The target is an endonuclease/exonuclease/phosphatase domain-containing protein from Vitis vinifera.

Target sequence: MKIISWNVRGLGSSNKRRVIKDFLRLEKPDVVMIQETKKEKCDRRLVGSVWTVRNKDWVILPACGASGGILFIWDSKKLSKEEVVLGSFSISVKFALEDVDLFGFLQFMVQIVPHLGRIFGWNFMTFMV

Starting minibinder: MPPKYYRQAVQPFPDGSVFIIAIYADTEEELERKYEEARRRGFIGAETKQIDDLVVSIIEIKQ

Structure prediction before any mutation:
């Protein structure tokens, strides 16, 4: 499984979206995580401007206050979403594995650590209770 | 003031969970210190590339 994670410092520029699109076409990832989108909403047109795979699905953490927003995209032909949990600075997505339905899964948590000069909360498993 | 440096680190778990964090720092020395602490806690560094003024992380996970 190949994952691209990219803090893009805003998705407002069409030139930046083209640079992202060209890179993703080259790397051909299964999952893409874009941080600091500076967007409250991302529609299919915006998502399509950065990743051109036909079968895609996505979830967002809206930009708000200290959160710069997250756009979490995956290839829906390869991965089936089962659950999404949004935190103040995180997205967690659970996927069913192709070969094993409810017995196997992939769960991704993307967390933005604020720029306070320290790393918070290394034990992410306790946050899932 | 926004931090000048960031890197990402990943920790896969046997149950299929994958935790990805973004680590921010104002200096390269602070970033390296934070990365070493993350590695001590079981995170591994991601491959990175520079694209214009941005750093992209590439993460390969075996299944």
């Amino acid at each position: 499984m190949k994952i691209i994670s990219w803090n893009v410092r805003g998705l407002g520029s069409s030139n930046k979206r083209r640079v992202i699109k060209d890179f993703l076409r080259l790397e051909k990832p299964d999952v893409v995580m874009i941080q600091e989108t500076k967007k409250e909403k991302c529609d299919r047109r915006l998502v399509g401007s950065v990743w051109t795979v036909r079968n895609k699905d996505w979830v967002i953490l809206p930009a708000c206050g200290a959160s710069g927003g997250i756009l979490f995209i995956w290839d829906s032909k390869k991965l089936s979403k089962e659950e999404v949990v949004l935190g103040s600075f995180s997205i967690s997505v659970k996927f069913a594995l192709e070969d094993v339905d409810l017995f196997g899964f992939l769960q991704f948590m993307v967390q933005i650590v604020p720029h306070l000069g320290r790393i918070f909360g290394w034990n992410f498993m306790t946050f899932m209770v | 003031m926004p931090p000048k440096y960031y890197r990402q680190a990943v920790q896969p778990f046997p149950d299929g969970s994958v935790f990805i964090i973004a680590i921010y720092a104002d200096t390269e020395e602070e970033l390296e210190r934070k990365y070493e602490e993350a590695r001590r806690r079981g995170f591994i560094g991601a491959e990175t590339k520079q694209i214009d003024d941005l750093v992209v992380s590439i993460i390969e996970i075996k299944q």

All structures and binding changes described here are computed predictions, with no measurement to confirm them.

What do Gln8→Glu and Glu60→Arg do to the starting binder? Predicted affinity rises, and this variant becomes the parent sequence. In the first strand, Glu8 keeps glutamine's hydrogen bonds to the target's Ser5 and Gln35. In the fourth, Arg60 puts a positive charge near the target's Lys2, where glutamate used to rest. That should be unfavorable, so these contacts do not explain the gain.

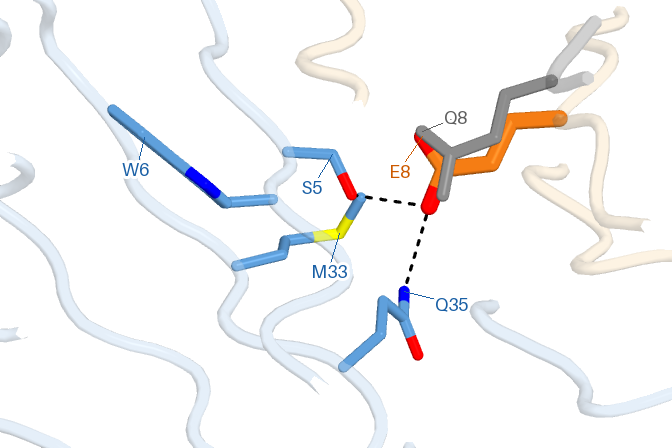
Gln8→Glu, with the old side chain gray, the new one orange, and target residues including Ser5 and Gln35 blue. Here and below, any dashes link polar atoms that lie close in one sampled model; the description keeps to bonds found in a majority of the models.

How do Asp15→Leu and Ile20→Val fare? The variant scores far below the parent sequence, with no reliable placement on the target. Loop residue Asp15 only grazed the target's Phe105, but Ile20, in the second strand, lay against its Met33 and Val110. Shortening that side chain may underfill a hydrophobic patch, though either replacement could be responsible.

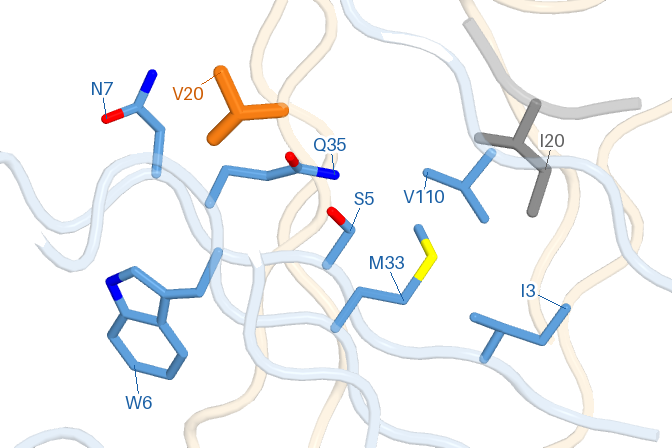
Ile20→Val, overlaid on the earlier pose, near the target's Met33 and Val110.

What about Ala38→Leu with Ile61→Tyr? Predicted binding is greatly reduced. Leu38, in the helix, just reaches the target's Ile119. Tyr61 keeps its backbone bond to the target's Met1 but trades contact with Ile3 for Met1 and Leu106. The binder's Gly16 also loses its backbone bond to the target's Gln107, so the added bulk may disturb strand pairing.

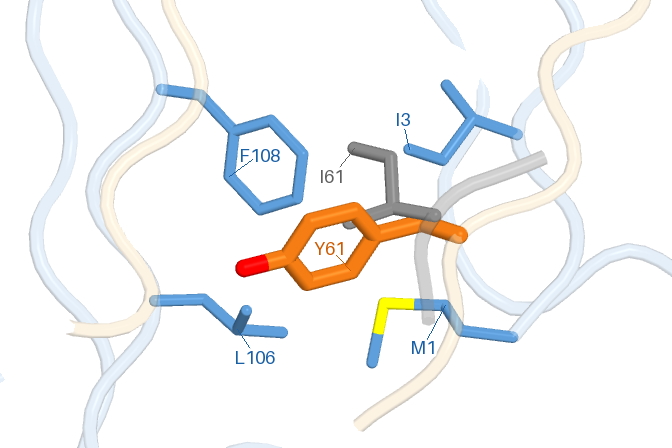
Ile61→Tyr beside the target's Met1, Ile3 and Leu106.

What happens with Ile59→Leu alone? This variant ranks far lower. Both side chains touch the target's Ile3, and the backbone bond to it persists, but the binder's neighboring Ile58 loses contact with the target's Ile4. Isoleucine branches next to the backbone and favors strands, which may matter here more than hydrophobicity alone.

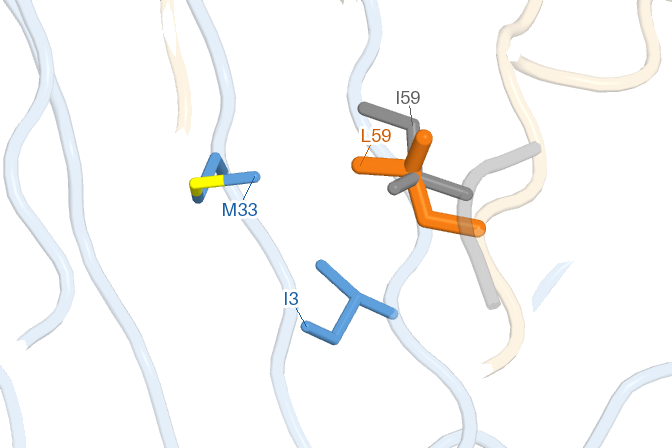
Ile59→Leu near the target's Ile3 and Met33.

Where do Tyr6→His, Val18→Leu and Ala22→Asp lead? To a much weaker predicted binder with a shifted pose. Tyr6 had touched the target's Asn7 and Gln35, while Val18 and Ala22 made backbone bonds along its Gln107 to Val113 strand. None of the new residues holds a steady contact. Lost strand pairing is a plausible cause, but no single replacement can be blamed.

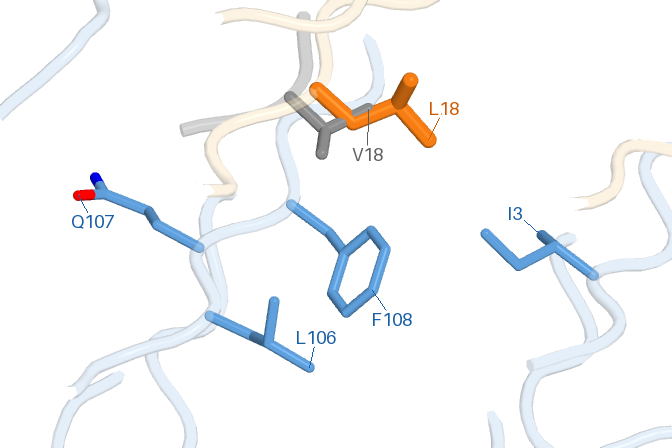
Val18→Leu near the target's Ile3, Gln107 and Phe108.

How does Ile21→Leu compare? It scores above the parent sequence and takes its place. This second-strand side chain keeps touching the target's Val113 and exchanges Ile119 for Gln111. Leucine's branch sits farther from the backbone and may fit this surface better.

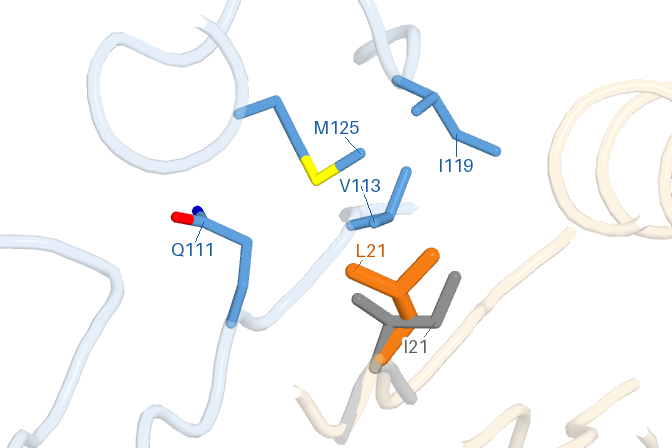
Ile21→Leu among the target's Gln111, Val113 and Ile119.

What comes of Val18→Glu and Tyr24→Lys? Predicted affinity falls steeply, and no dependable pose emerges. Val18 had rested on the target's Phe108, and Tyr24 on its Glu36, Ile112, Pro114 and His115. Flexible, charged side chains are probably poor substitutes in these largely nonpolar contacts.

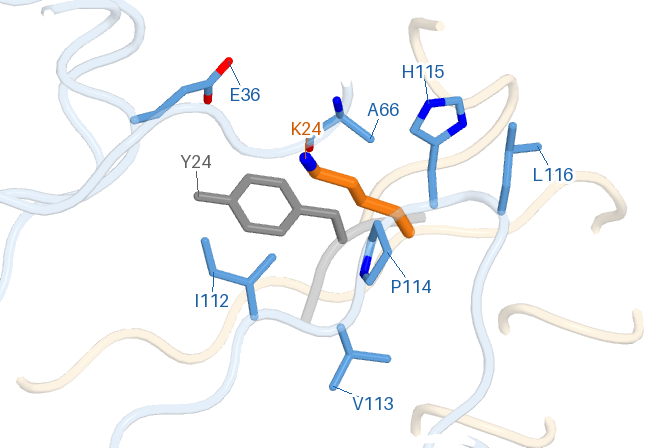
Tyr24→Lys, overlaid on the earlier pose, near the target's Glu36, Ile112, Pro114 and His115.

And Tyr6→Gln together with Leu21→Ile? The variant ranks lower. Gln6 forms hydrogen bonds to the target's Asn7 and Gln35, which tyrosine simply touched. The restored Ile21 only brushes the target's Gln111 and misses Val113. This fits the earlier preference for leucine, though Gln6 may contribute.

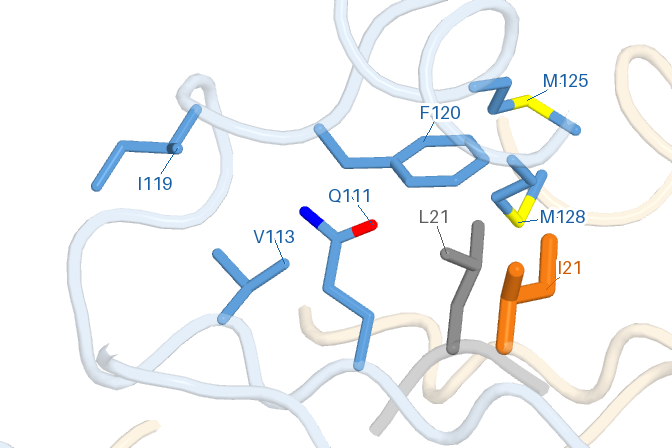
Leu21→Ile near the target's Gln111 and Val113.

What is the effect of Phe43→Met and Asp52→Phe? Predicted binding drops sharply, and the complex cannot be modelled with confidence. Phe43, in a loop, had leaned on the target's Met125 and Met128, while third-strand Asp52 hardly met its Val19. Losing one ring's packing or exposing a new greasy ring could each be costly.

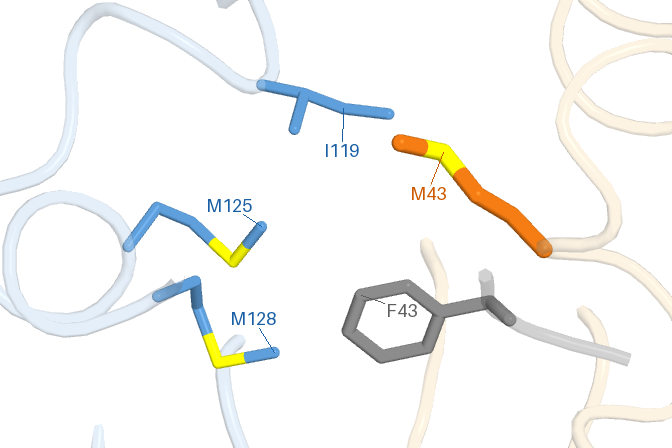
Phe43→Met, overlaid on the earlier pose, near the target's Met125 and Met128.

How do Ala22→Leu and Arg41→Leu turn out? The variant is expected to be a weaker binder. Leu22 keeps its backbone bonds and adds contacts with the target's Gln35, Ile70, Val110 and Ile112. In the helix, Leu41 touches the target's Phe120, as arginine did. Extra contact evidently guarantees nothing, and the cause of the loss is unclear.

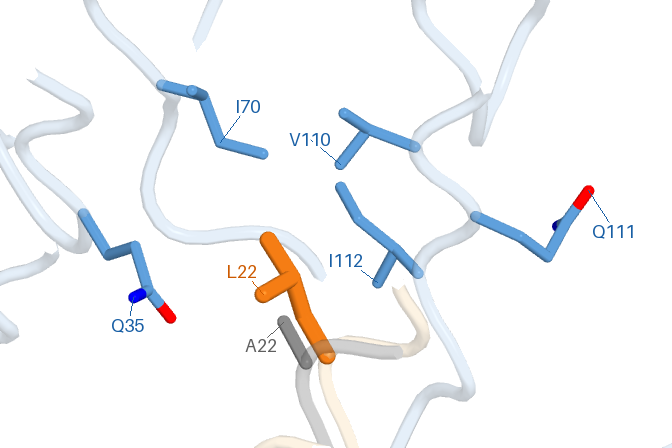
Ala22→Leu among the target's Gln35, Ile70, Val110 and Ile112.

What does Ala22→Gly do by itself? It scores below the parent sequence. The backbone bonds to the target's Gln111 and Val113 remain, but the binder's Ile23 loses touch with Val113. Glycine's flexibility may loosen the strand.

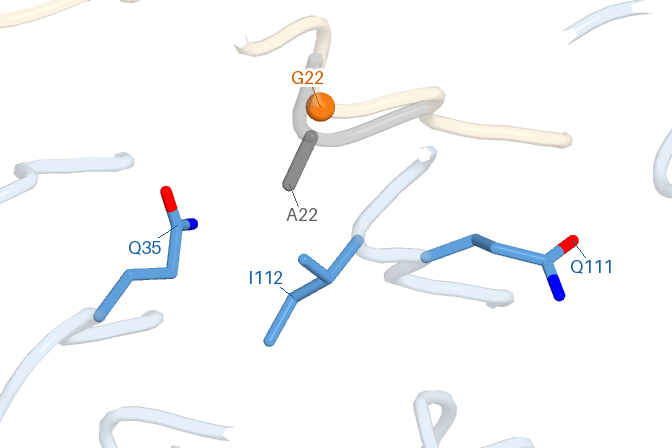
Ala22→Gly near the target's Gln35, Gln111 and Ile112.

What if Phe19→Arg, Ala22→Gly and Ile61→Val come together? Predicted binding is improved, and all three are carried forward. Arg19 retains phenylalanine's contact with the target's Met109 but gives up Phe124 and Met128. Gly22 and Val61 preserve their backbone bonds, with Val61's side chain moving from the target's Ile3 to Met1. The binder's Ser17 gains a hydrogen bond to the target's Gln107 backbone. Since Gly22 alone ranked lower, the gain probably comes from the other replacements or the combination.

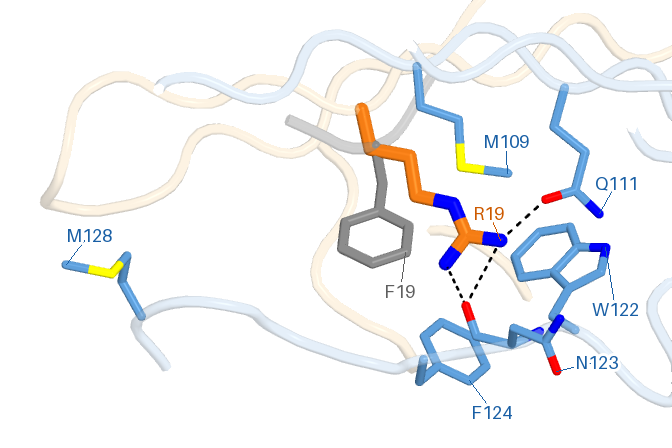
Phe19→Arg near the target's Met109, Phe124 and Met128.

How does the binder respond to Gln11→Met, Tyr24→Gln and Lys49→Ala? Its predicted affinity falls a long way. Position 11 had little contact to lose. Gln24, however, only skims the target's Ile112 and Val113, giving up tyrosine's hydrogen bonds and broad packing. Ala49 loses lysine's contact with the target's Phe23 and salt bridge to Glu27. Either loss could account for the drop.

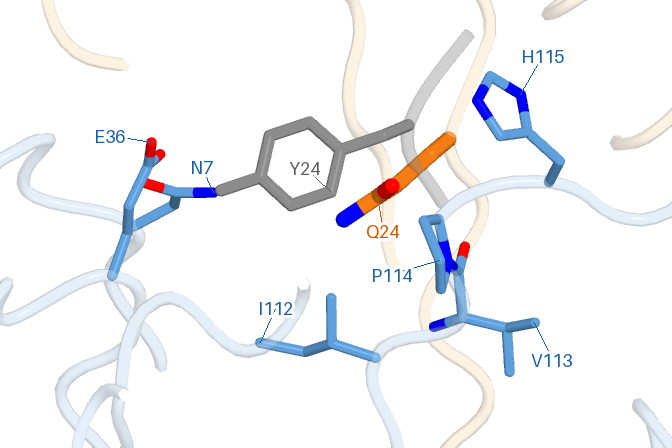
Tyr24→Gln near the target's Asn7, Glu36, Ile112 and Val113.

What follows from Pro12→Ile and Asp15→Asn? This variant ranks higher and becomes the parent sequence. Asn15 donates a hydrogen bond to the target's Phe105 backbone, which a charged aspartate side chain cannot do. Neither residue at position 12 steadily touches the target, but isoleucine may support the first strand better than proline. Their contributions cannot be separated.

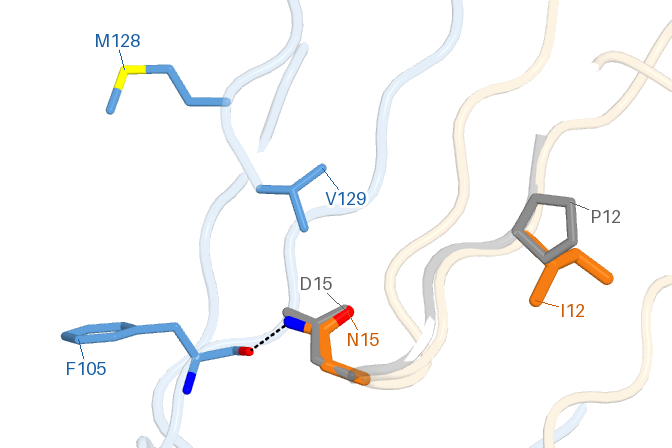
Asp15→Asn and Pro12→Ile, with the target's Phe105, Met128 and Val129.

What about Glu8→Pro, Ser17→Glu and Ile51→Leu? The variant scores far below the parent sequence. Pro8 loses the hydrogen bonds to the target's Ser5 and Gln35, and Glu17 loses serine's bond to its Gln107. Leu51 keeps the target's Phe23 but swaps Trp6 for Val19. Proline, lacking a backbone NH, may also disrupt the first strand.

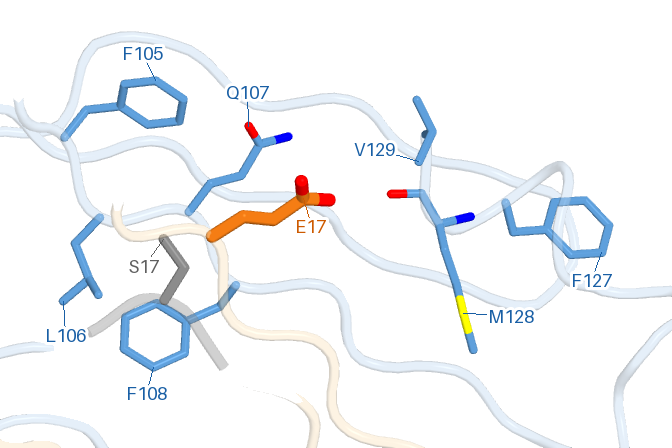
Ser17→Glu near the target's Phe105, Gln107 and Met128.

What does Tyr24→Phe change? Predicted binding is essentially unchanged, and the parent sequence stays. The hydrogen bonds to the target's Asn7 and Glu36 vanish, while the ring still lies against Glu36, Ile112, Pro114 and His115. The ring thus appears to matter more than the hydroxyl.

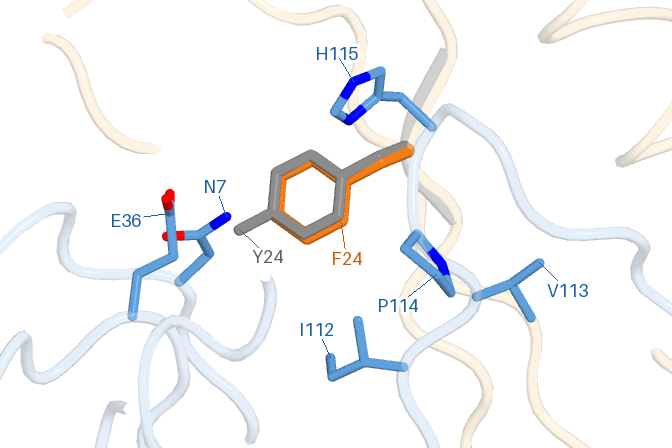
Tyr24→Phe among the target's Asn7, Glu36, Ile112, Pro114 and His115.

The best design carries Gln8→Glu, Pro12→Ile, Asp15→Asn, Phe19→Arg, Ile21→Leu, Ala22→Gly, Glu60→Arg and Ile61→Val. It ranks far above the start, with a confidently predicted interface.

Final sequence: MPPKYYREAVQIFPNGSVRILGIYADTEEELERKYEEARRRGFIGAETKQIDDLVVSIIRVKQ

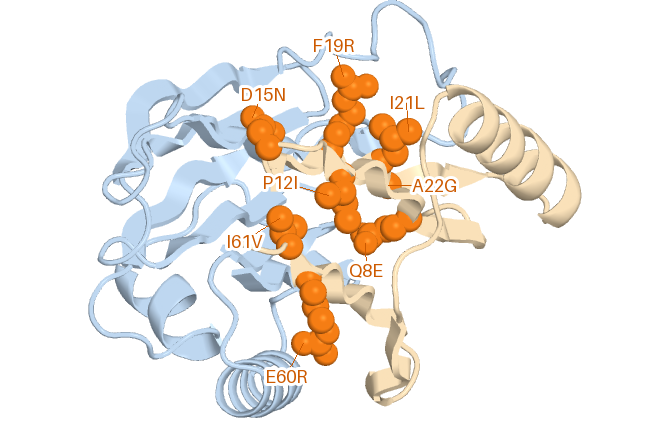
The final complex, with the target pale blue, the binder pale orange, and side chains that differ from the start as orange spheres.

For this target, the predictions favor a binder that pairs backbones along two edges: binder residues 18 to 22 with the target's Gln107 to Val113, and residues 57 to 61 with its Met1 to Ser5. The clearest side-chain preferences on the binder are isoleucine at 59, leucine at 21 and, with either tyrosine or phenylalanine serving, an aromatic ring at 24.

With less certainty, because the replacements came in groups, they favor branched hydrophobic residues at binder positions 18, 20, 51 and 61, phenylalanine at 43, hydrogen-bonding side chains at 8, 15 and 17, and Lys49 facing the target's Glu27. Position 22 seems best kept small, although glycine helped only in company. The predictions argue against charges at 18, 22 and 24, proline in the first strand, and bulk added simply to gain contacts.